# Fitting a nanobody to an anti-sigma factor antagonist

Exposed methionines and isoleucines offer a binder greasy surface to bury, but when serines and charged side chains lie among them, it must accommodate polar groups too. That was the problem at this largely helical site on an anti-sigma factor antagonist from Mycobacteriaceae. Nothing here was measured: structures and outcomes alike were computed.

Target sequence: MSTSRSGAMMNADNHGRDRRFRVIPRRDGDVVVLQVRGDLDALTAPTLGTHLDIALAGAPSVLIVDITDVEFLASAGISMLVETHRLTSRADISLRVVAEGPATSRPIRMMRIDEVIDLYATVDDAMAAQLP

Starting nanobody: EVQVVESGGGLVQPGGSLRLSCAASGFGSDFSKVVIGWYRQAPGNQHERVAIIFDNGKTLYPDSVKGRFTISRDNAKNTGYLQMNSLKSEDTAVYYCATYLPGGGVEFTDYWGQGTQVTVSS

Predicted starting complex, target first:
């Protein structure tokens, strides 16, 4: 139901703590998972880039970028995922992106970028996928 | 009221070149934030992604056209371009320009042109 309250009021009421952009890394064996929360746009993409650089320097066999908790995915975030795919392919690292929903997987599929980037509905699905 | 119009298609011999243009209107000053994509559809096939250029200038091409096609943009003219070199018969298709306004989340949307025919025949 649309209301007269502004989007700023809704964000403050419902998403205060979670509106902040964060990248939460974890390692599970030779798999690195980067859980991304908040808005992924031109202002925040450099922070994800720093985490990606650190993860790639460790040379994992699998890099999972989980954007399920991203509520606003802008073109800068999508282009960063495309660049990450290019880098991981050169390094024989399996990039897996976890994205499900209208804010994340929909824009990627609309642009047909899912033909390049492997999308998974859940982290468990991404963890279970076999190396080629 | 966003409008996207392709031009530059035509008949060309194998090995030839064409330059497609994608004229956009209705974005105003936001055109510099738009992502531009070219897609093609041959009869009986699904749309194939041919090229994307992001607002930051990064590009993406499938292997089928990499090294032969170049996407570019001129933000001052609100126009995107696809330079197609070393054309082959399998490049014959209707080529569509799509623009993606840089909103995010559920507000991400696309605007498509009507297409321009490219025919490569010996």
């Amino acid at each position: 139901m649309s209301t007269s309250r502004s989007g700023a009021m809704m964000n403050a009421d419902n998403h205060g703590r979670d509106r902040r952009f964060r990248v939460i890394p974890r390692r599970d064996g030779d798999v690195v998972v980067l859980q991304v929360r908040g808005d992924l746009d031109a202002l925040t993409a450099p922070t994800l880039g720093t985490h990606l650089d650190i993860a790639l320097a460790g040379a994992p066999s699998v890099l999972i970028v989980d954007i399920t908790d991203v509520e606003f995915l802008a073109s800068a975030g999508i282009s960063m995922l495309v660049e990450t795919h290019r880098l991981t392919s050169r390094a024989d690292i399996s990039l897996r992106v976890v994205a499900e929903g209208p804010a994340t997987s929909r824009p990627i599929r609309m642009m047909r970028i899912d033909e390049v980037i492997d999308l998974y509905a859940t982290v468990d699905d991404a963890m279970a996928a076999q190396l080629p | 009221e966003v409008q996207v119009v392709e031009s530059g298609g035509g008949l060309v011999q194998p090995g030839g070149s064409l330059r497609l243009s994608c004229a956009a209107s209705g974005f105003g000053s936001d055109f510099s934030k738009v992502v531009i994509g070219w897609y093609r559809q041959a009869p009986g096939n699904q749309h194939e992604r041919v090229a994307i250029i992001f607002d930051n200038g990064k590009t993406l091409y499938p292997d089928s056209v990499k090294g032969r096609f170049t996407i570019s943009r001129d933000n001052a003219k609100n126009t995107g371009y696809l330079q197609m070199n070393s054309l082959k018969s399998e490049d014959t298709a209707v080529y569509y320009c799509a623009t993606y306004l840089p909103g995010g989340g559920v507000e991400f949307t696309d605007y498509w042109g009507q297409g321009t025919q490219v025919t490569v025949s010996s």

Numbering runs sequentially along each chain, with no antibody scheme, and residues belong to the binder unless labelled as the target's.

In the starting model, CDR2 lay against target S75, I78, S79, V82, I113 and V116, while CDR3 covered target P107, M110 and M111. The framework reached target M111, R112 and E115. Each mutant was built from, and compared with, the best design so far, called the working design.

## E107D/F108Y

Under E107D/F108Y, interaction with the target was predicted to be strongly disfavoured. In CDR3, E107 had no steady partner, whereas F108 rested on target P107, M110 and M111 and hydrogen-bonded through its backbone to target R106. The mutant could not be placed confidently. A hydroxyl may suit that nonpolar patch poorly, though this pair alone could not separate the edits.

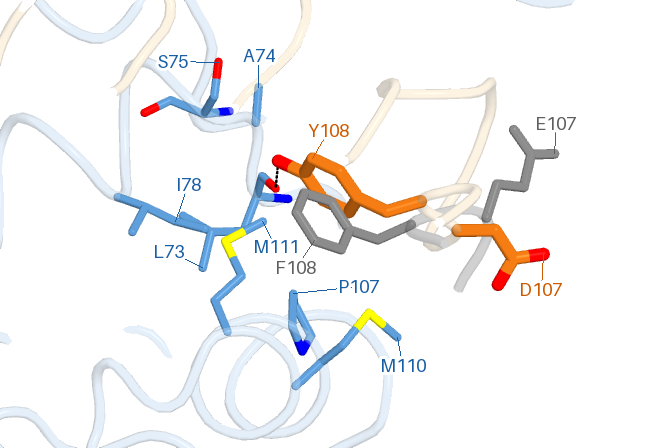
E107D/F108Y near target I78, P107, M110 and M111, with old side chains gray, new ones orange and target residues blue. Dashes in these pictures mark polar contacts in a single prediction; only those that persist from model to model count as bonds in the text.

## G105V/F108I

The short version for G105V/F108I: likely much worse binding. G105 in CDR3 had skimmed the target loops at E71 to L73, P102 and A103. No reliable pose emerged. Valine may have crowded those loops, or isoleucine may have failed to replace the broad ring of F108.

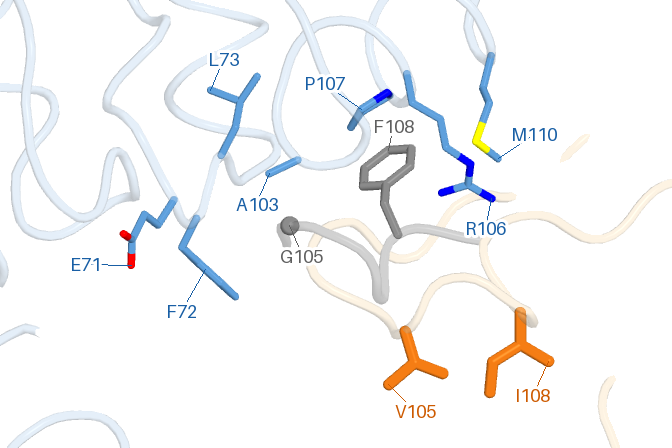
G105V/F108I laid onto the earlier pose, near target F72, A103, P107 and M110.

## L60M

Bottom line on L60M: poorer predicted binding. L60 in CDR2 had nestled against target V82 and V116, and with methionine the binder's placement became uncertain. Both side chains are hydrophobic, so leucine's branched shape probably mattered.

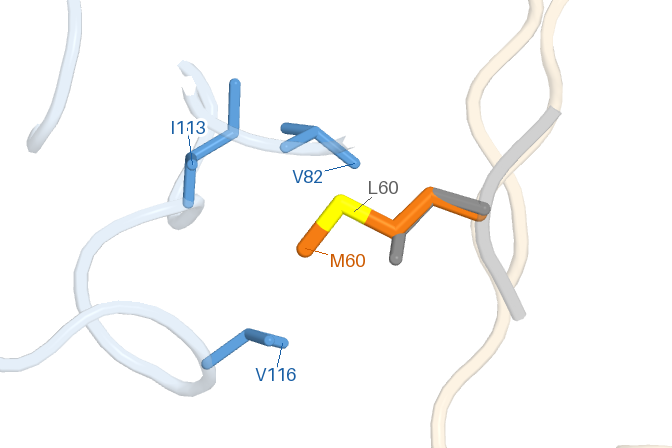
L60M beside target V82, I113 and V116.

## E107D

The predicted binding verdict on E107D alone: steady. Neither acid held a lasting target contact, and the working design stayed as it was. This pointed to F108Y as the likely liability in E107D/F108Y.

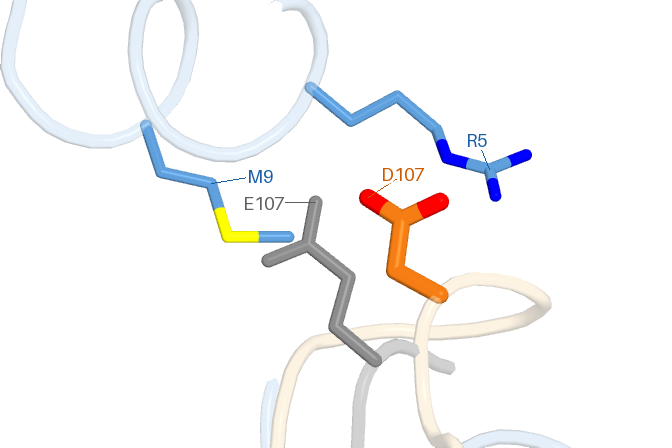
E107D shown with target R5 and M9.

## I52M/D55Q

In terms of binding, I52M/D55Q was predicted to be far inferior to the working design. In CDR2, I52 had leaned on target I113, and D55 had hydrogen-bonded to target S75. The model found no convincing arrangement for the mutant. Either longer, more flexible side chain could have disturbed a close fit.

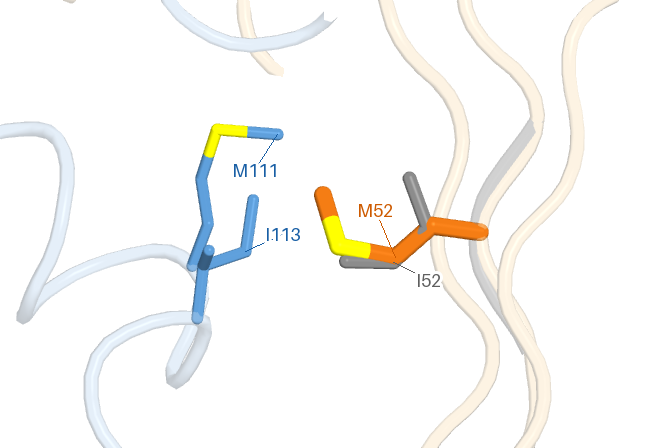
I52M overlaid on the earlier pose, with target M111 and I113.

## G104Y/D110I

With G104Y/D110I, the modelled interaction was disfavoured. In CDR3, G104 had grazed target F72 and L73, while D110 lay against target M110. Nonpolar additions might seem suited to such neighbours, but the pose was too uncertain to show new packing or explain the decline.

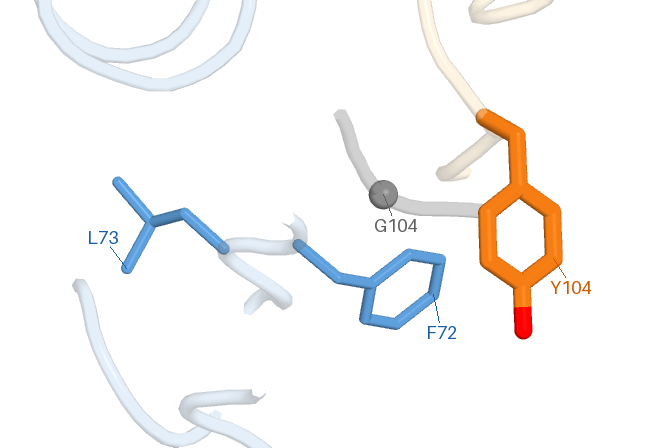
G104Y laid onto the earlier pose, beside target F72 and L73.

## V35I/E107D

The short version for V35I/E107D: likely better binding. V35 in CDR1 had touched target M111. Isoleucine, one carbon larger, kept that contact and also reached target S75, while D107 remained unpartnered. Since E107D alone had changed little, V35I probably supplied the gain by filling a small gap. Both edits entered the working design.

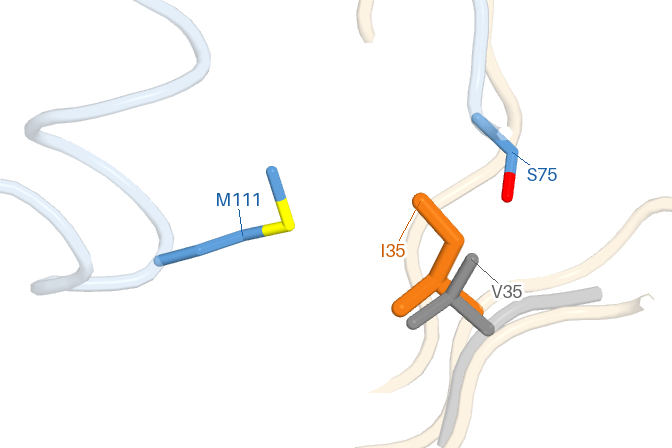
V35I with target S75 and M111.

## L60A/G104N

Bottom line on L60A/G104N: much poorer computed binding. L60 had covered target V82 and V116, whereas G104 only brushed target F72. The mutant had no dependable pose. Alanine was probably too short to cover the valines, although asparagine may also have cost CDR3 some flexibility.

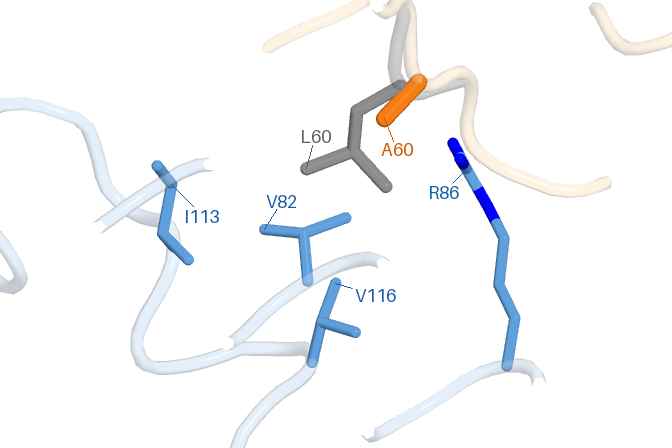
L60A superimposed on the earlier pose, with target V82, R86, I113 and V116.

## F54L/Y100F

The binding verdict on F54L/Y100F, as modelled: sharply worsened. In CDR2, leucine kept the contacts of F54 with target I78 and S79 but lost target I113. In CDR3, F100 still met target M111 but, lacking the hydroxyl, lost the hydrogen bond to the backbone of target M110.

The unedited F108 also lost its backbone hydrogen bond to target R106 and its contact with target M111, suggesting that one or both edits had shifted the wider interface.

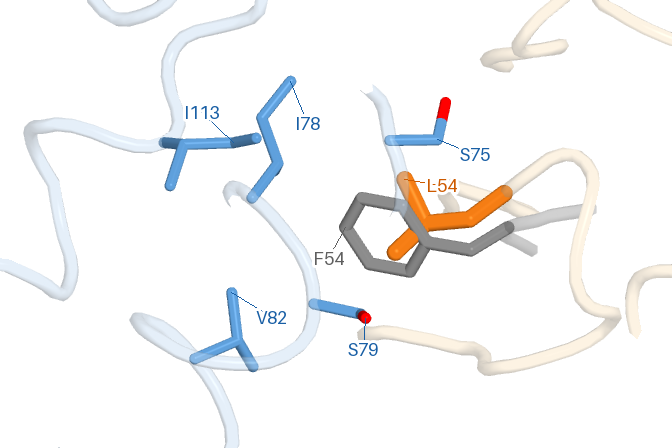
F54L among target I78, S79, V82 and I113.

## K58I

For binding the target, K58I was predicted to be far superior to the working design. The CDR2 lysine had made only glancing contact with target S79 and E83, and isoleucine settled against both. Lysine near glutamate looks attractive on paper, but no salt bridge had been modelled there. A compact side chain that is easier to bury apparently suited this helix face better. K58I was carried forward.

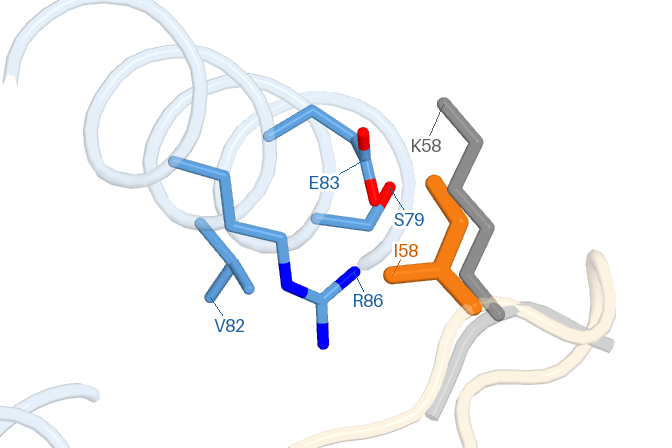
K58I alongside target S79, V82, E83 and R86.

## F54H/F108L

Under F54H/F108L, interaction was expected to be heavily disfavoured. F54 had spanned target I78, S79 and V82, and F108 had covered target P107, M110 and M111. The new contacts could not be assigned with confidence. Histidine's polarity and leucine's smaller surface could each have weakened hydrophobic packing.

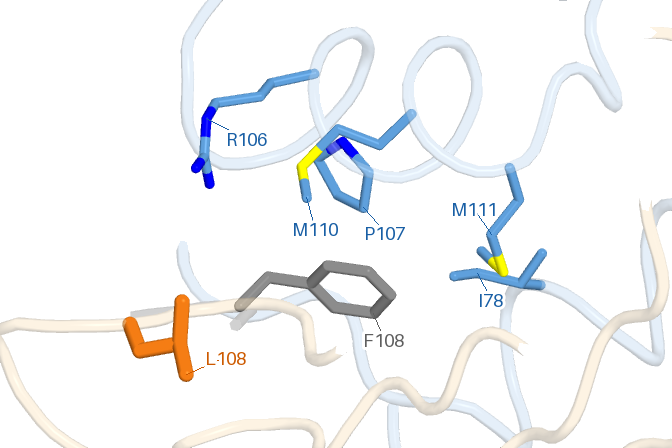
F108L laid onto the earlier pose, near target I78, P107, M110 and M111.

## F54W/F108Y

In short, F54W/F108Y meant much worse predicted binding. Both positions stayed aromatic, yet the binder no longer had a well-defined placement. The patches around target I78 and M110 may have had little room for a larger ring or an added hydroxyl. F108Y was already suspect, so the effect of tryptophan remained unresolved.

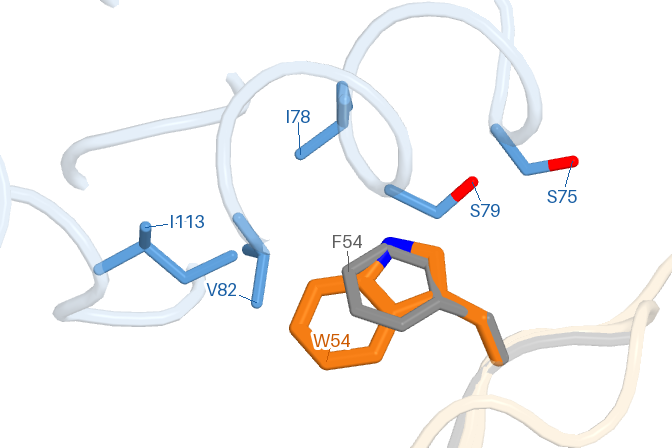
F54W overlaid on the earlier pose, with target I78, S79, V82 and I113.

## G104D/F108V

Bottom line on G104D/F108V: far poorer expected binding. G104 had only skirted target F72, and the mutant gave no trustworthy pose. Valine probably could not span target P107, M110 and M111 as F108 had, but the new negative charge at 104 may have contributed too.

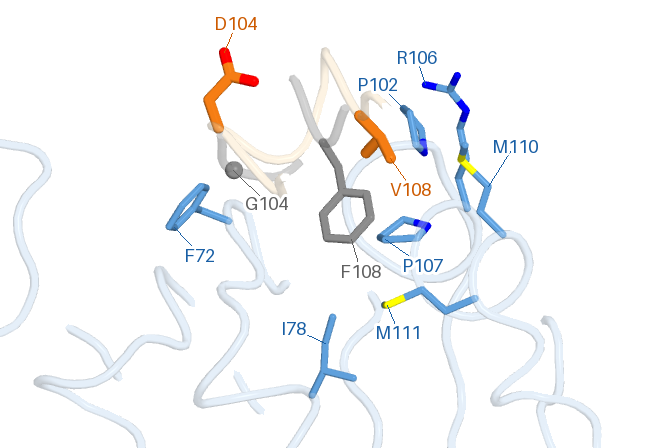
G104D/F108V with target F72, P107, M110 and M111.

## G103I/G105Y

The computed binding verdict on G103I/G105Y: worsened. In CDR3, G103 had lightly touched target F72, and G105 had brushed target L73, P102, A103 and R106. Neither replacement found a stable contact, so the added bulk may have pushed the loop away from the surface.

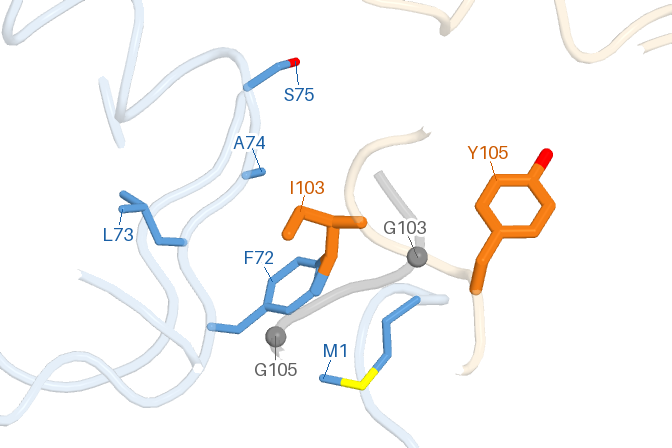
G103I/G105Y near target F72, L73, A74 and S75, with the old binder laid onto the new pose.

## N56L/T59W

In predicted binding, N56L/T59W fell far below the working design. In CDR2, leucine gave up the hydrogen bond from N56 to target S79 and gained no steady contact. The backbone hydrogen bond from T59 to target R86 also disappeared, leaving tryptophan just grazing target V82 and R86. Trading polar bonds for so little packing plausibly explained the drop.

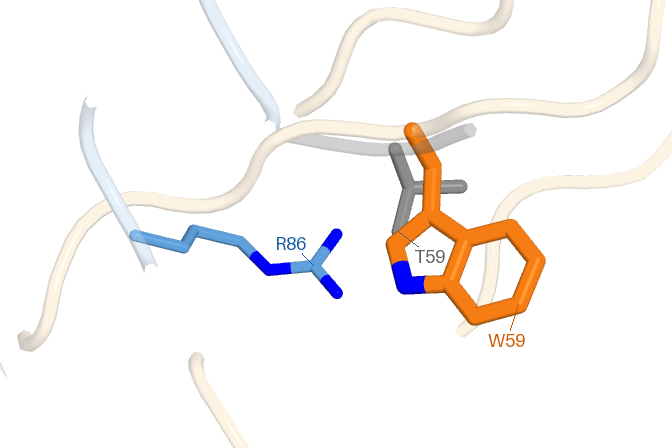
T59W beside target R86.

## G104R/G105A

Under G104R/G105A, interaction with the target was predicted to be favoured. Where the glycines had made only faint contacts, R104 formed a salt bridge with target D39 and lay against target F72. A105 fitted against target P102 and A103, and its backbone hydrogen-bonded to target R106.

Elsewhere, D55 gained packing and a backbone hydrogen bond with target S75, and Y100 gained packing with target M110. Y39 lost contact with target R112, as did V106 with target P102. Complementary charge and a small methyl group may both have helped, but neither edit was tested alone. Both joined the working design.

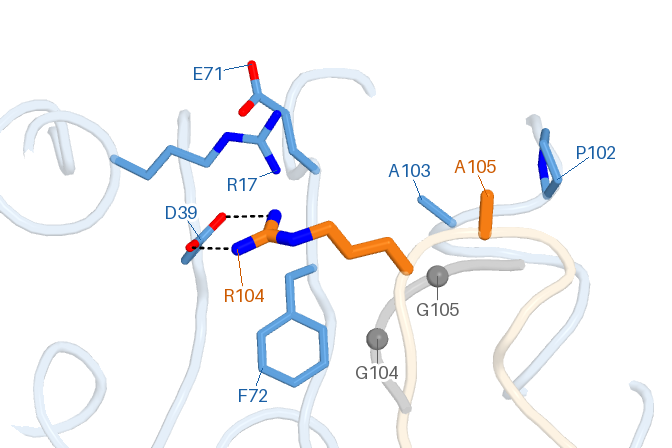
G104R/G105A with target D39, F72, P102 and A103.

## F54S

The short version for F54S: likely far worse binding. The ring had bridged target I78, S79, V82 and I113, and with serine the model could not settle on a pose. A small polar side chain presumably left that mostly hydrophobic patch uncovered.

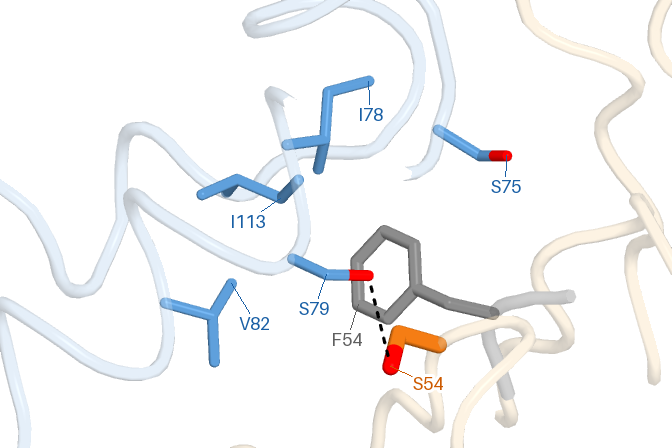
F54S among target I78, S79, V82 and I113.

## V35I/K58I/G104R/G105A/E107D

The best design overall carried these five edits. It had a confidently modelled interface and was predicted to bind far better than the start.

Final sequence: EVQVVESGGGLVQPGGSLRLSCAASGFGSDFSKVIIGWYRQAPGNQHERVAIIFDNGITLYPDSVKGRFTISRDNAKNTGYLQMNSLKSEDTAVYYCATYLPGRAVDFTDYWGQGTQVTVSS

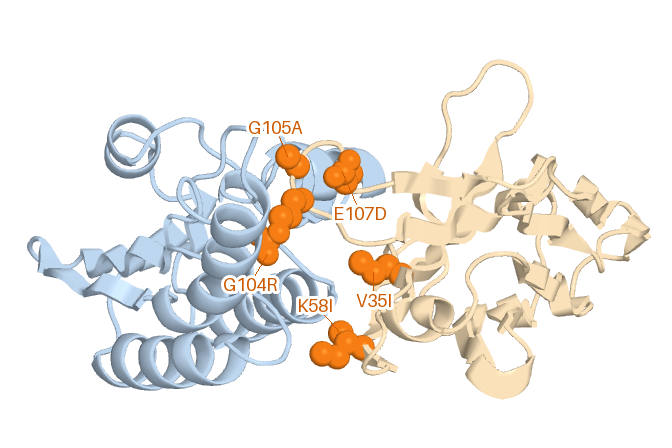
The final complex, with the target pale blue, the binder pale orange and the side chains of V35I/K58I/G104R/G105A/E107D as orange spheres.

The predictions favoured a closely fitted hydrophobic core: phenylalanine at 54 over target I78, V82 and I113, and phenylalanine at 108 over target P107, M110 and M111. Around these rings they favoured branched aliphatic side chains, with isoleucine at 35, 52 and 58 and leucine at 60.

Polar contacts framed that core. D55 and N56 bonded to target S75 and S79, the T59 backbone to target R86, and Y100 and Y39 to the backbone of target M110 and M111. Arginines at 49 and 104 paired with target E115 and D39. Alanine suited 105 alongside R104, while 107 accepted either acid.

The predictions argued against replacing either core phenylalanine, reshaping L60, removing hydrogen-bonding groups or putting bulky side chains at 103 and 105, though much of that evidence came from paired edits. They favoured keeping the core intact and adding contacts at its edge, with side chains matched to the local space and charge.